# Mutating a minibinder against L-2,4-diaminobutyric acid acetyltransferase

The binder covers a largely hydrophobic surface on L-2,4-diaminobutyric acid acetyltransferase from an unclassified Halothiobacillus. A helix and neighbouring strands supply aromatic and aliphatic side chains, bordered by loops that carry polar groups.

Target sequence: MTKTAYCTPSRQHAVELTQRVQQIKTLDTNSGYLYALMCTHFADYCAIALRENTLIGFVTAYPLPTQPATLFVWQIGVCPKARGKGIARGLLNHIQNRPWFAHIREVQCTIDPLNPASRALFSRWAQDLSGTLTEQPFFTALELGAHHPPEPLISIALPEQPPTQPIEEHPHE

Starting binder, 72 residues: VPLSPLEIHKALLEYFEKKLEDIDKKAKSPKEAKKLKRKFFEANRSFIATMLREGVLSEEEFKKIMDEVFSS

The predicted pose of the binder on its target:
């Protein structure tokens, strides 16, 4: 039975992740050092999808340095032959089920305007999270240069709610 | 000892700066260097812009990157 497994990357995945990102994102200028950092120091915020021990999808993310309750989703990709099978959504669902996600109040990403699949993915994730999706300009014309189309920032505000992990009541005395 | 999120973000910025320098050393011409730097910047724009908004990358540092990538 062929099943997709979702997990936290580890040091052993760094080489394969580098190869897959280069294949999927055409980012052959990024080095294995970058993905070694993502598979070690940021590993808790990342996820990989494995099928028969082959890496077929990934998401890299990190909390914002000055806003640690805001998770920025940096890169997400699925091997072309594995697309259309819900793997990108599975990666995001795996992230939302991490214990630390209970402390997240906002998720952000940027959307390539030439990639409508990314917009649909994040719109669906907002529904799964019962979040409020907003969109705003992210780059000024100066930051993008005159020749690049605007790239919006998508923000998903998570609902205020009763604590999903209430303070555990321990026998005190 | 794990690095804090801020330390990891700074390490990634240092990696990006080193990569721009490495392109200069390995490119066959200044024109090829500019093309490769632009491709690298486009691939990592969201991270760089996020670090600017977060104040981890100063406006002065950002201008230096833009000048190195897009000027002349």
């Amino acid at each position: 039975m062929t099943k997709t497994a979702y997990c936290t990357p580890s040091r052993q995945h760094a080489v394969e992740l580098t190869q897959r990102v280069q294949q999927i994102k055409t980012l052959d200028t990024n080095s294995g050092y970058l993905y070694a950092l993502m598979c070690t120091h940021f590993a808790d915020y990342c996820a990989i999808a494995l099928r028969e021990n082959t890496l077929i999808g990934f998401v890299t993310a990190y909390p914002l340095p000055t806003q640690p309750a805001t998770l920025f989703v940096w890169q997400i990709g699925v091997c072309p032959k594995a697309r259309g099978k819900g793997i990108a959504r599975g990666l995001l669902n795996h992230i939302q089920n991490r214990p630390w996600f209970a402390h997240i109040r906002e998720v952000q990403c940027t959307i390539d305007p030439l990639n409508p699949a990314s917009r649909a993915l994040f719109s669906r994730w907002a529904q799964d999270l019962s979040g409020t999706l907003t969109e705003q300009p992210f780059f000024t014309a100066l930051e993008l240069g005159a020749h690049h189309p605007p790239e919006p920032l998508i923000s998903i505000a998570l609902p205020e709610q009763p604590p999903t992990q209430p303070i555990e009541e321990h026998p005190h005395e | 000892v794990p690095l804090s999120p801020l330390e990891i973000h700074k390490a990634l910025l240092e990696y990006f700066e080193k990569k721009l320098e490495d392109i200069d050393k390995k490119a066959k011409s200044p024109k090829e260097a500019k093309k490769l730097k632009r491709k690298f910047f486009e691939a990592n724009r969201s991270f760089i812009a996020t670090m600017l908004r977060e104040g981890v990358l100063s406006e002065e540092e950002f201008k230096k990157i833009m000048d190195e990538v897009f000027s002349s």

Binder helix 1 lies along target Leu34, Leu37, His41 and Phe42, while helix 2 crosses target Phe72, Trp74 and Phe138. Both reach the target loop around Pro65.

Every structure and outcome here is computed, and none comes from an experiment. Each mutant is built on and compared with the baseline, the best design up to that point. Mutations always refer to the binder.

## L3R, R45G and F62P

With L3R, R45G and F62P, predicted affinity falls steeply. In the baseline, binder Leu3 rests on target His41, binder Arg45 forms a salt bridge with target Glu151, and binder Phe62 has no lasting target contact. The mutant has no reliable pose. Glycine in helix 2 and proline in helix 3 could both destabilise the fold, so the missing bridge is only one possible cause.

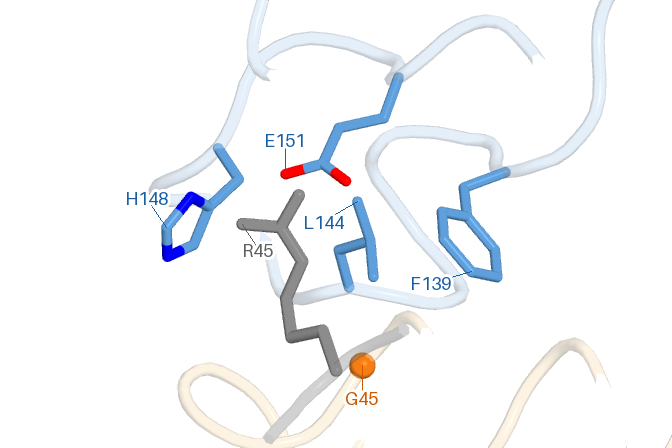
R45G near target Phe139, Leu144, His148 and Glu151, with the old side chain gray, the new one orange and target residues blue. Here and below, any dashes link polar atoms that lie close in one sampled model; the description keeps to bonds found in a majority of the models.

## A43P, R45Q and E54R

The binder with A43P, R45Q and E54R is predicted to underperform the baseline badly, and cannot be placed with confidence. Proline replaces a helix 2 alanine that touches target Leu27, and may distort that helix. Glutamine cannot keep the salt bridge at position 45, and arginine reverses the charge of binder Glu54, which hydrogen-bonds to target Thr66 and Gln67.

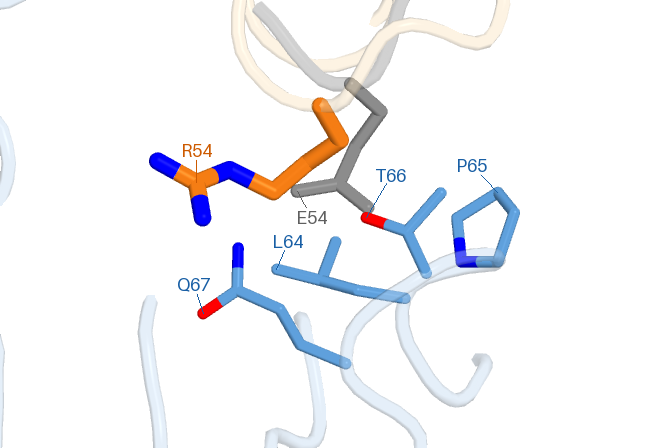
E54R, laid onto the baseline pose, beside target Leu64, Pro65, Thr66 and Gln67.

## S46K

Binding-wise, the S46K variant is predicted to be impaired. Binder Ser46, in helix 2, sits against target Phe72, and the lysine version has no dependable pose. A long, charged side chain may be hard to accommodate in this baseline's arrangement.

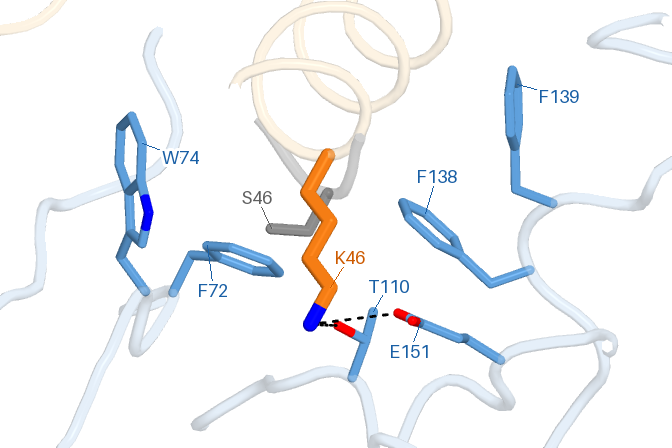
S46K among target Phe72, Trp74, Thr110, Phe138, Phe139 and Glu151.

## L3Q, K19T and E54L

L3Q, K19T and E54L bring a large drop in computed affinity. The first makes a contact with target His41 polar, the second shortens a helix 1 residue that only grazes target Thr29, and the third removes the side-chain hydrogen bonds to target Thr66 and Gln67. With no trustworthy pose, the contacts cannot show which matters.

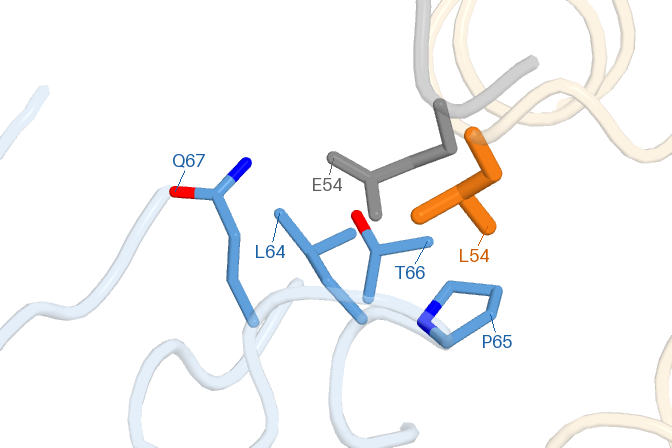
E54L, overlaid on the baseline pose, with target Leu64, Pro65, Thr66 and Gln67.

## L12M, Y15E and K63Q

The mutant carrying L12M, Y15E and K63Q is predicted to outbind the baseline. In helix 1, Met12 keeps the leucine's contacts with target Leu34, Leu37, Phe42 and Trp74 and adds Met38, perhaps through its longer, more flexible reach. Binder Glu15 retains a hydrogen bond to target Ser31, loses the one to its backbone, and lies against target Tyr33 and Leu34. Position 63 stays off the interface. All three carry forward, their separate contributions unknown.

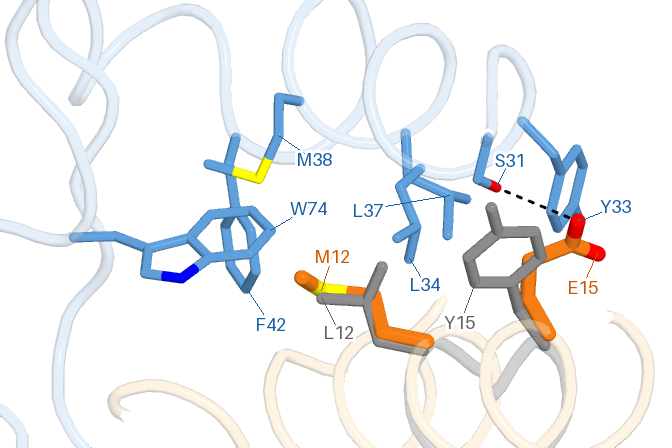
L12M and Y15E against target Ser31, Tyr33, Leu34, Leu37, Met38, Phe42 and Trp74.

## L6V

Binding-wise, L6V leaves the prediction essentially unchanged. Binder Leu6, early in helix 1, only brushes target Pro65 in this baseline. Valine sits more closely against it, and binder Glu54 gains contact with target Gln67. Either aliphatic side chain seems adequate here, and the baseline keeps leucine.

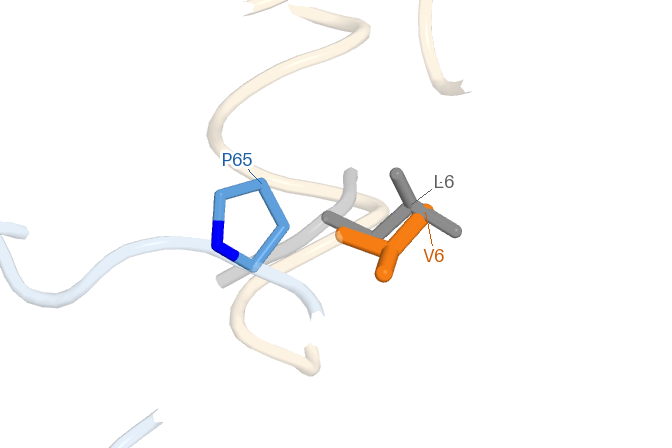
L6V next to target Pro65.

## L6F, T50M and E54T

For L6F, T50M and E54T, modelled affinity is sharply down, and no convincing pose emerges. Two loosely engaged binder residues grow: Leu6 by target Pro65, and Thr50 by target Tyr62, Leu64, Phe72 and Phe138. Meanwhile threonine shortens the reach of position 54 toward target Thr66 and Gln67. The loss cannot be assigned to any one mutation.

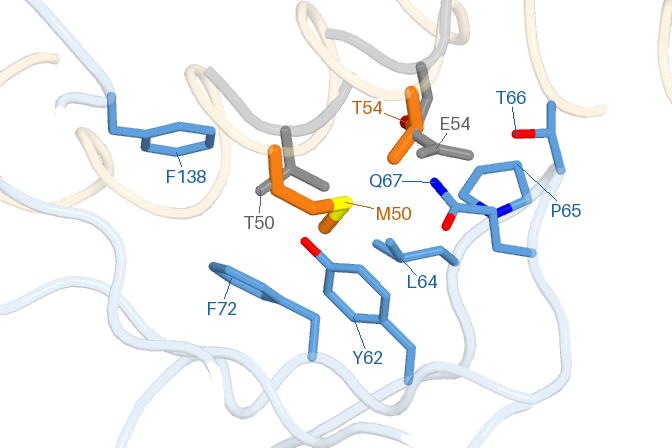
E54T and T50M, laid onto the baseline pose, near target Tyr62, Leu64, Pro65, Thr66, Gln67, Phe72 and Phe138.

## I8L, N44D and T50M

The binder with I8L, N44D and T50M is expected to outbind the baseline, and its pose shifts. Binder Met50 lies against target Phe72, Trp74, Phe138 and Phe139, an aromatic cluster well suited to a flexible hydrophobic chain. Binder Asp44 hydrogen-bonds to the side chain and backbone of target Ser31, where the asparagine only skimmed target Leu34 and Trp74. Binder Leu8 keeps target Phe42 but releases His41, which binder Met12 picks up as it leaves target Leu34 and Met38.

All three join the baseline. T50M also appears in the preceding mutant, so its outcome depends on the accompanying mutations.

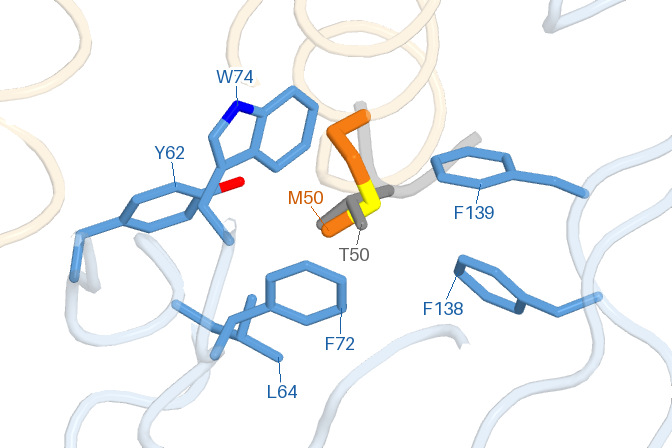
T50M among target Tyr62, Leu64, Phe72, Trp74, Phe138 and Phe139.

## S46K on the current baseline

Binding-wise, S46K is now predicted to be an improvement, and it is kept. The serine in this baseline touches target Trp74. Lysine extends along target Trp74, Phe139 and Leu144, hydrogen-bonds to Thr110 and forms a salt bridge with Glu151. Its hydrocarbon stem suits the nonpolar surface, and its charged tip finds partners beyond.

The same mutation is unfavourable on the starting binder. The intervening mutations and shifted pose probably make room for it.

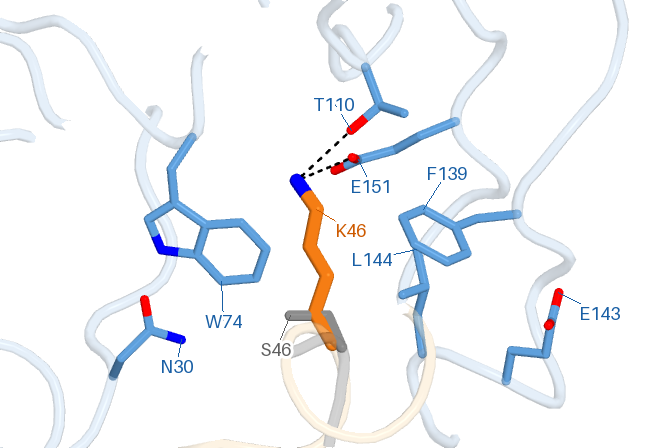
S46K with target Asn30, Trp74, Thr110, Phe139, Glu143, Leu144 and Glu151.

## A11L, A49L and E54Y

A11L, A49L and E54Y raise predicted affinity, and all three enter the baseline. In helix 2, Leu49 keeps the alanine's contact with target Phe139 and extends to Glu143. Binder Tyr54 covers target Leu64 and Pro65, as the glutamate does by this stage, but an aromatic ring plausibly suits those nonpolar residues better. Position 11, in helix 1, only grazes target His41 before and after. No mutant isolates the source of the gain.

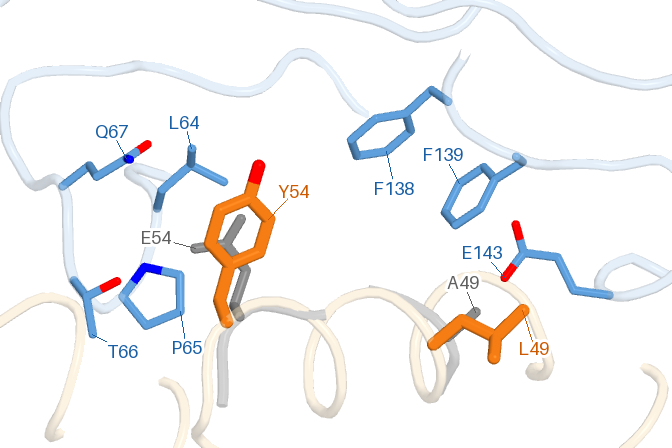
E54Y and A49L beside target Leu64, Pro65, Thr66, Gln67, Phe138, Phe139 and Glu143.

## F40T, L49F and V56I

The binder with F40T, L49F and V56I is predicted to fall far short of the baseline. Binder Phe40, in helix 2, covers target Ser31 and Tyr33, whereas threonine makes no stable contact. Binder Phe49 keeps target Glu143 but loses Phe139, and loop residue Ile56 touches target Pro65 just as valine does. Binder Leu6 also loses a backbone hydrogen bond to that proline. Reduced packing on the target's aromatic rings is a likely contributor.

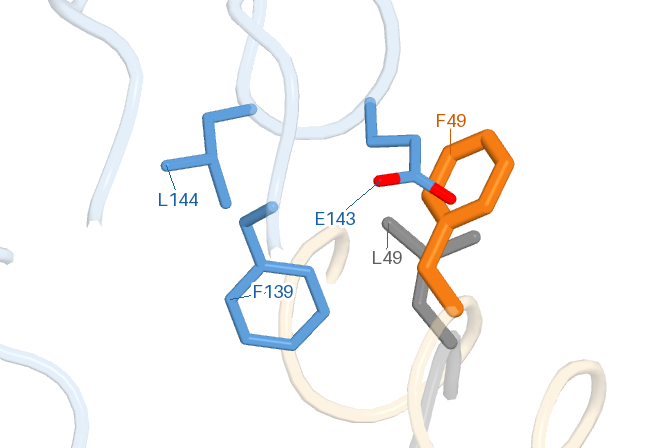
L49F near target Phe139, Glu143 and Leu144.

## D67E

Binding-wise, the D67E variant is computed to be about the same. This helix 3 position has no persistent target contact with either residue, and the charge is conserved. The baseline retains aspartate.

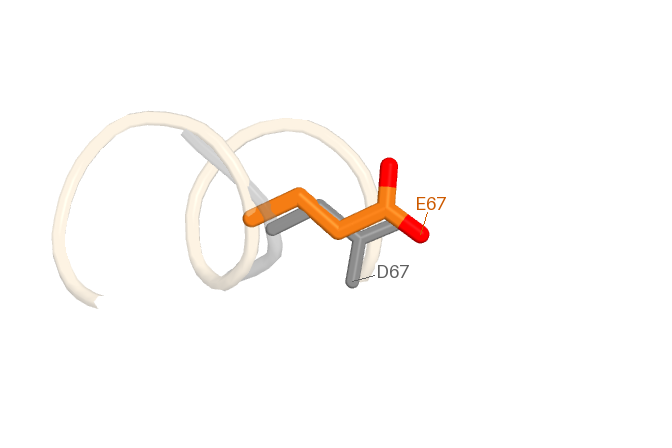
D67E, with no target residue close enough to be drawn.

## E15L, R45T and M50G

With E15L, R45T and M50G, expected affinity drops heavily. Binder Leu15 keeps a backbone hydrogen bond with target Tyr33 but loses the glutamate's side-chain bond to it and the contact with target Leu37. Binder Thr45 gives up the arginine's hydrogen bond to the target Glu143 backbone and its packing on Leu144. Glycine at 50 withdraws from target Phe72 and Phe138 and hardly reaches Phe139, probably leaving a gap. Binder Phe47 also loses target Met38 and Phe42. The baseline stands.

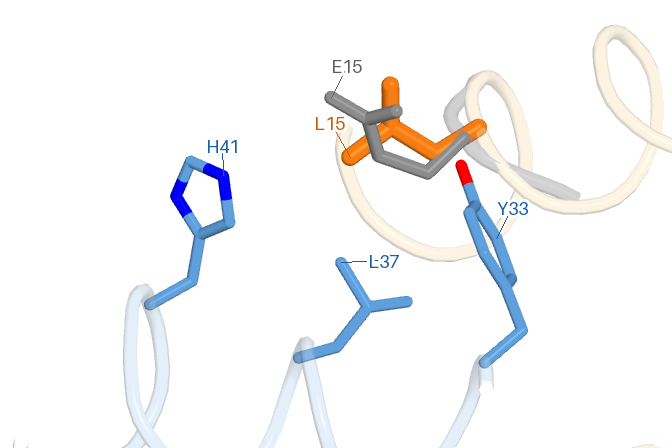
E15L beside target Tyr33, Leu37 and His41.

## P5M, M12Y and Y54S

The binder with P5M, M12Y and Y54S is predicted to match the baseline, which stays in place. Binder Met5 keeps target Pro63 and Pro65 and trades Pro68 for Phe42, Tyr45 and Tyr62. Binder Tyr12 keeps target Leu37 but moves from His41 and Phe42 to Tyr33, and binder Glu15 loses its hydrogen bonds to that tyrosine. Binder Ser54 exchanges packing on target Leu64 and Pro65 for a backbone hydrogen bond with Thr66. The gains and losses may cancel.

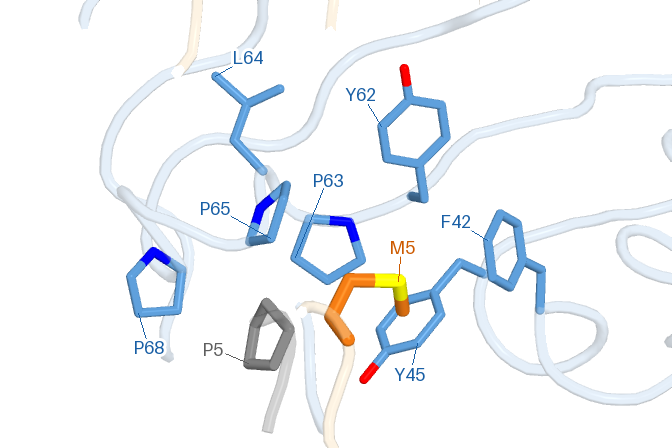
P5M among target Phe42, Tyr45, Tyr62, Pro63, Leu64, Pro65 and Pro68.

## F16V, F47V and L49V

Binding-wise, the F16V, F47V and L49V variant is modelled as impaired and is set aside. Binder Val16 no longer reaches target Leu34 and Leu37. Binder Val47 keeps target Leu34 and Trp74 but loses Met38, Phe42 and Tyr62, while Val49 preserves the leucine's partners. The lost contacts point to the two phenylalanines, although valine's modest helix propensity could matter at all three sites.

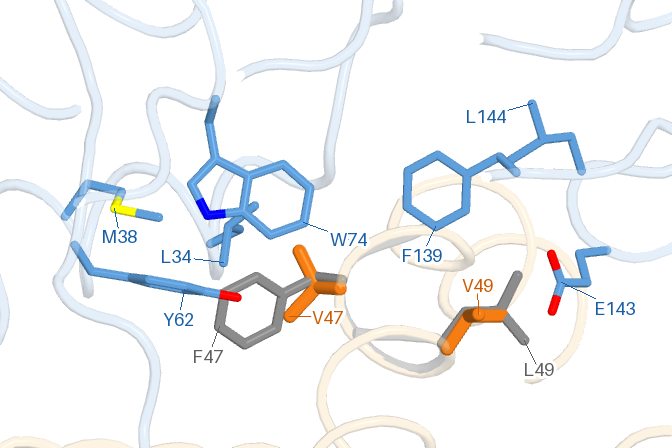
F47V and L49V with target Leu34, Met38, Tyr62, Trp74, Phe139, Glu143 and Leu144.

## L6V, L11N and R45Y

L6V, L11N and R45Y lower computed affinity, so none is kept. Binder Val6 still touches target Pro65, but without the backbone hydrogen bond, and position 11 remains marginal beside target His41. Binder Tyr45 loses the arginine's hold on target Glu143 and Leu144, and binder Phe47 leaves target Phe42. L6V alone is neutral on an earlier baseline, which makes R45Y a reasonable suspect, though the pose has changed since.

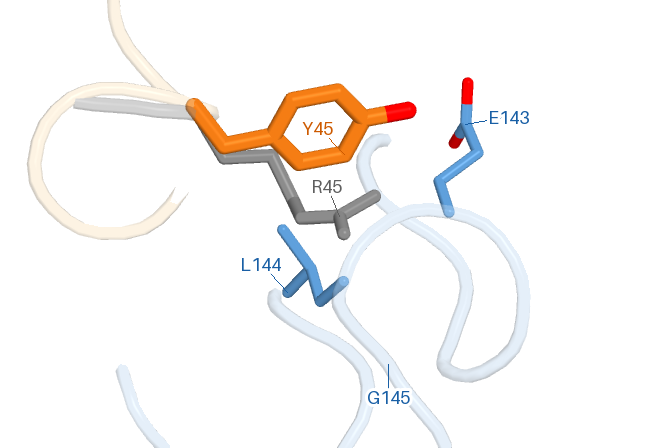
R45Y near target Glu143, Leu144 and Gly145.

## L6Q, L8F and E15D

The binder with L6Q, L8F and E15D is predicted to underperform the baseline by a wide margin. Binder Gln6 loses the backbone bond to target Pro65 and most of the packing there. Binder Phe8 keeps target Phe42 but not His41, and the shorter Asp15 still hydrogen-bonds to target Tyr33 but misses Leu37. Binder Pro5 and His9 also shed contacts, suggesting that helix 1 is less well seated. New hydrogen bonds from binder Tyr54 to target Thr66 and Gln108 do not make up the difference.

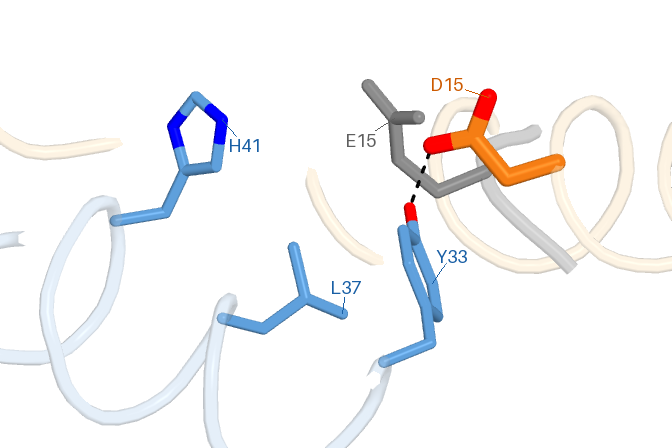
E15D next to target Tyr33, Leu37 and His41.

## Final design

The best design carries I8L, A11L, L12M, Y15E, N44D, S46K, A49L, T50M, E54Y and K63Q. It is predicted to bind far better than the starting binder, with a confidently modelled interface.

Final sequence: VPLSPLELHKLMLEEFEKKLEDIDKKAKSPKEAKKLKRKFFEADRKFILMMLRYGVLSEEEFQKIMDEVFSS

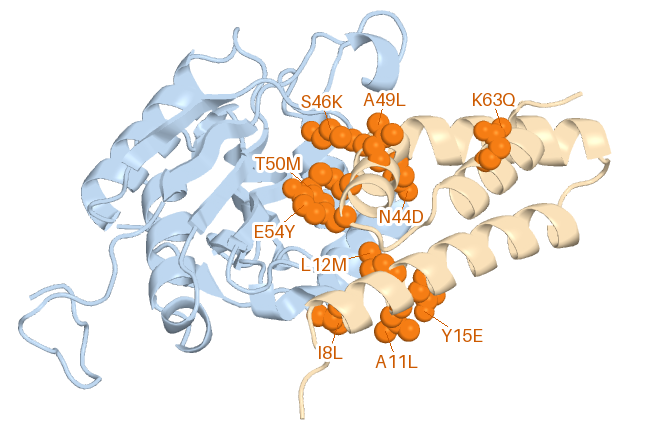
The final complex, with the target pale blue, the binder pale orange and side chains that differ from the start as orange spheres.

## What this target wants from a binder

The predictions favour substantial hydrophobic side chains across the centre. Binder Phe47 spans target Leu34, Met38, Phe42, Tyr62 and Trp74, flanked by binder Leu8, Met12 and Phe16 along the target helix. Binder Phe40 covers target Tyr33, while Met50 and Leu49 engage the aromatic cluster around target Phe139. Nonpolar contacts from binder positions 5, 6, 54 and 56 surround target Pro65, with some latitude at 5 and 54.

At the rim, they favour polar groups that reach a partner: binder Asp44 to target Ser31, Glu15 to target Tyr33, Arg45 to the target Glu143 backbone, and Lys46 to target Glu151. Only the lysine's benefit is isolated, and it depends on the surrounding design.

They disfavour combinations that shrink binder positions 16, 40, 47 or 50, replace Arg45, or put proline or glycine in the middle of a helix. Most of this evidence comes from grouped mutations, so it supports the overall pattern more firmly than any single residue choice.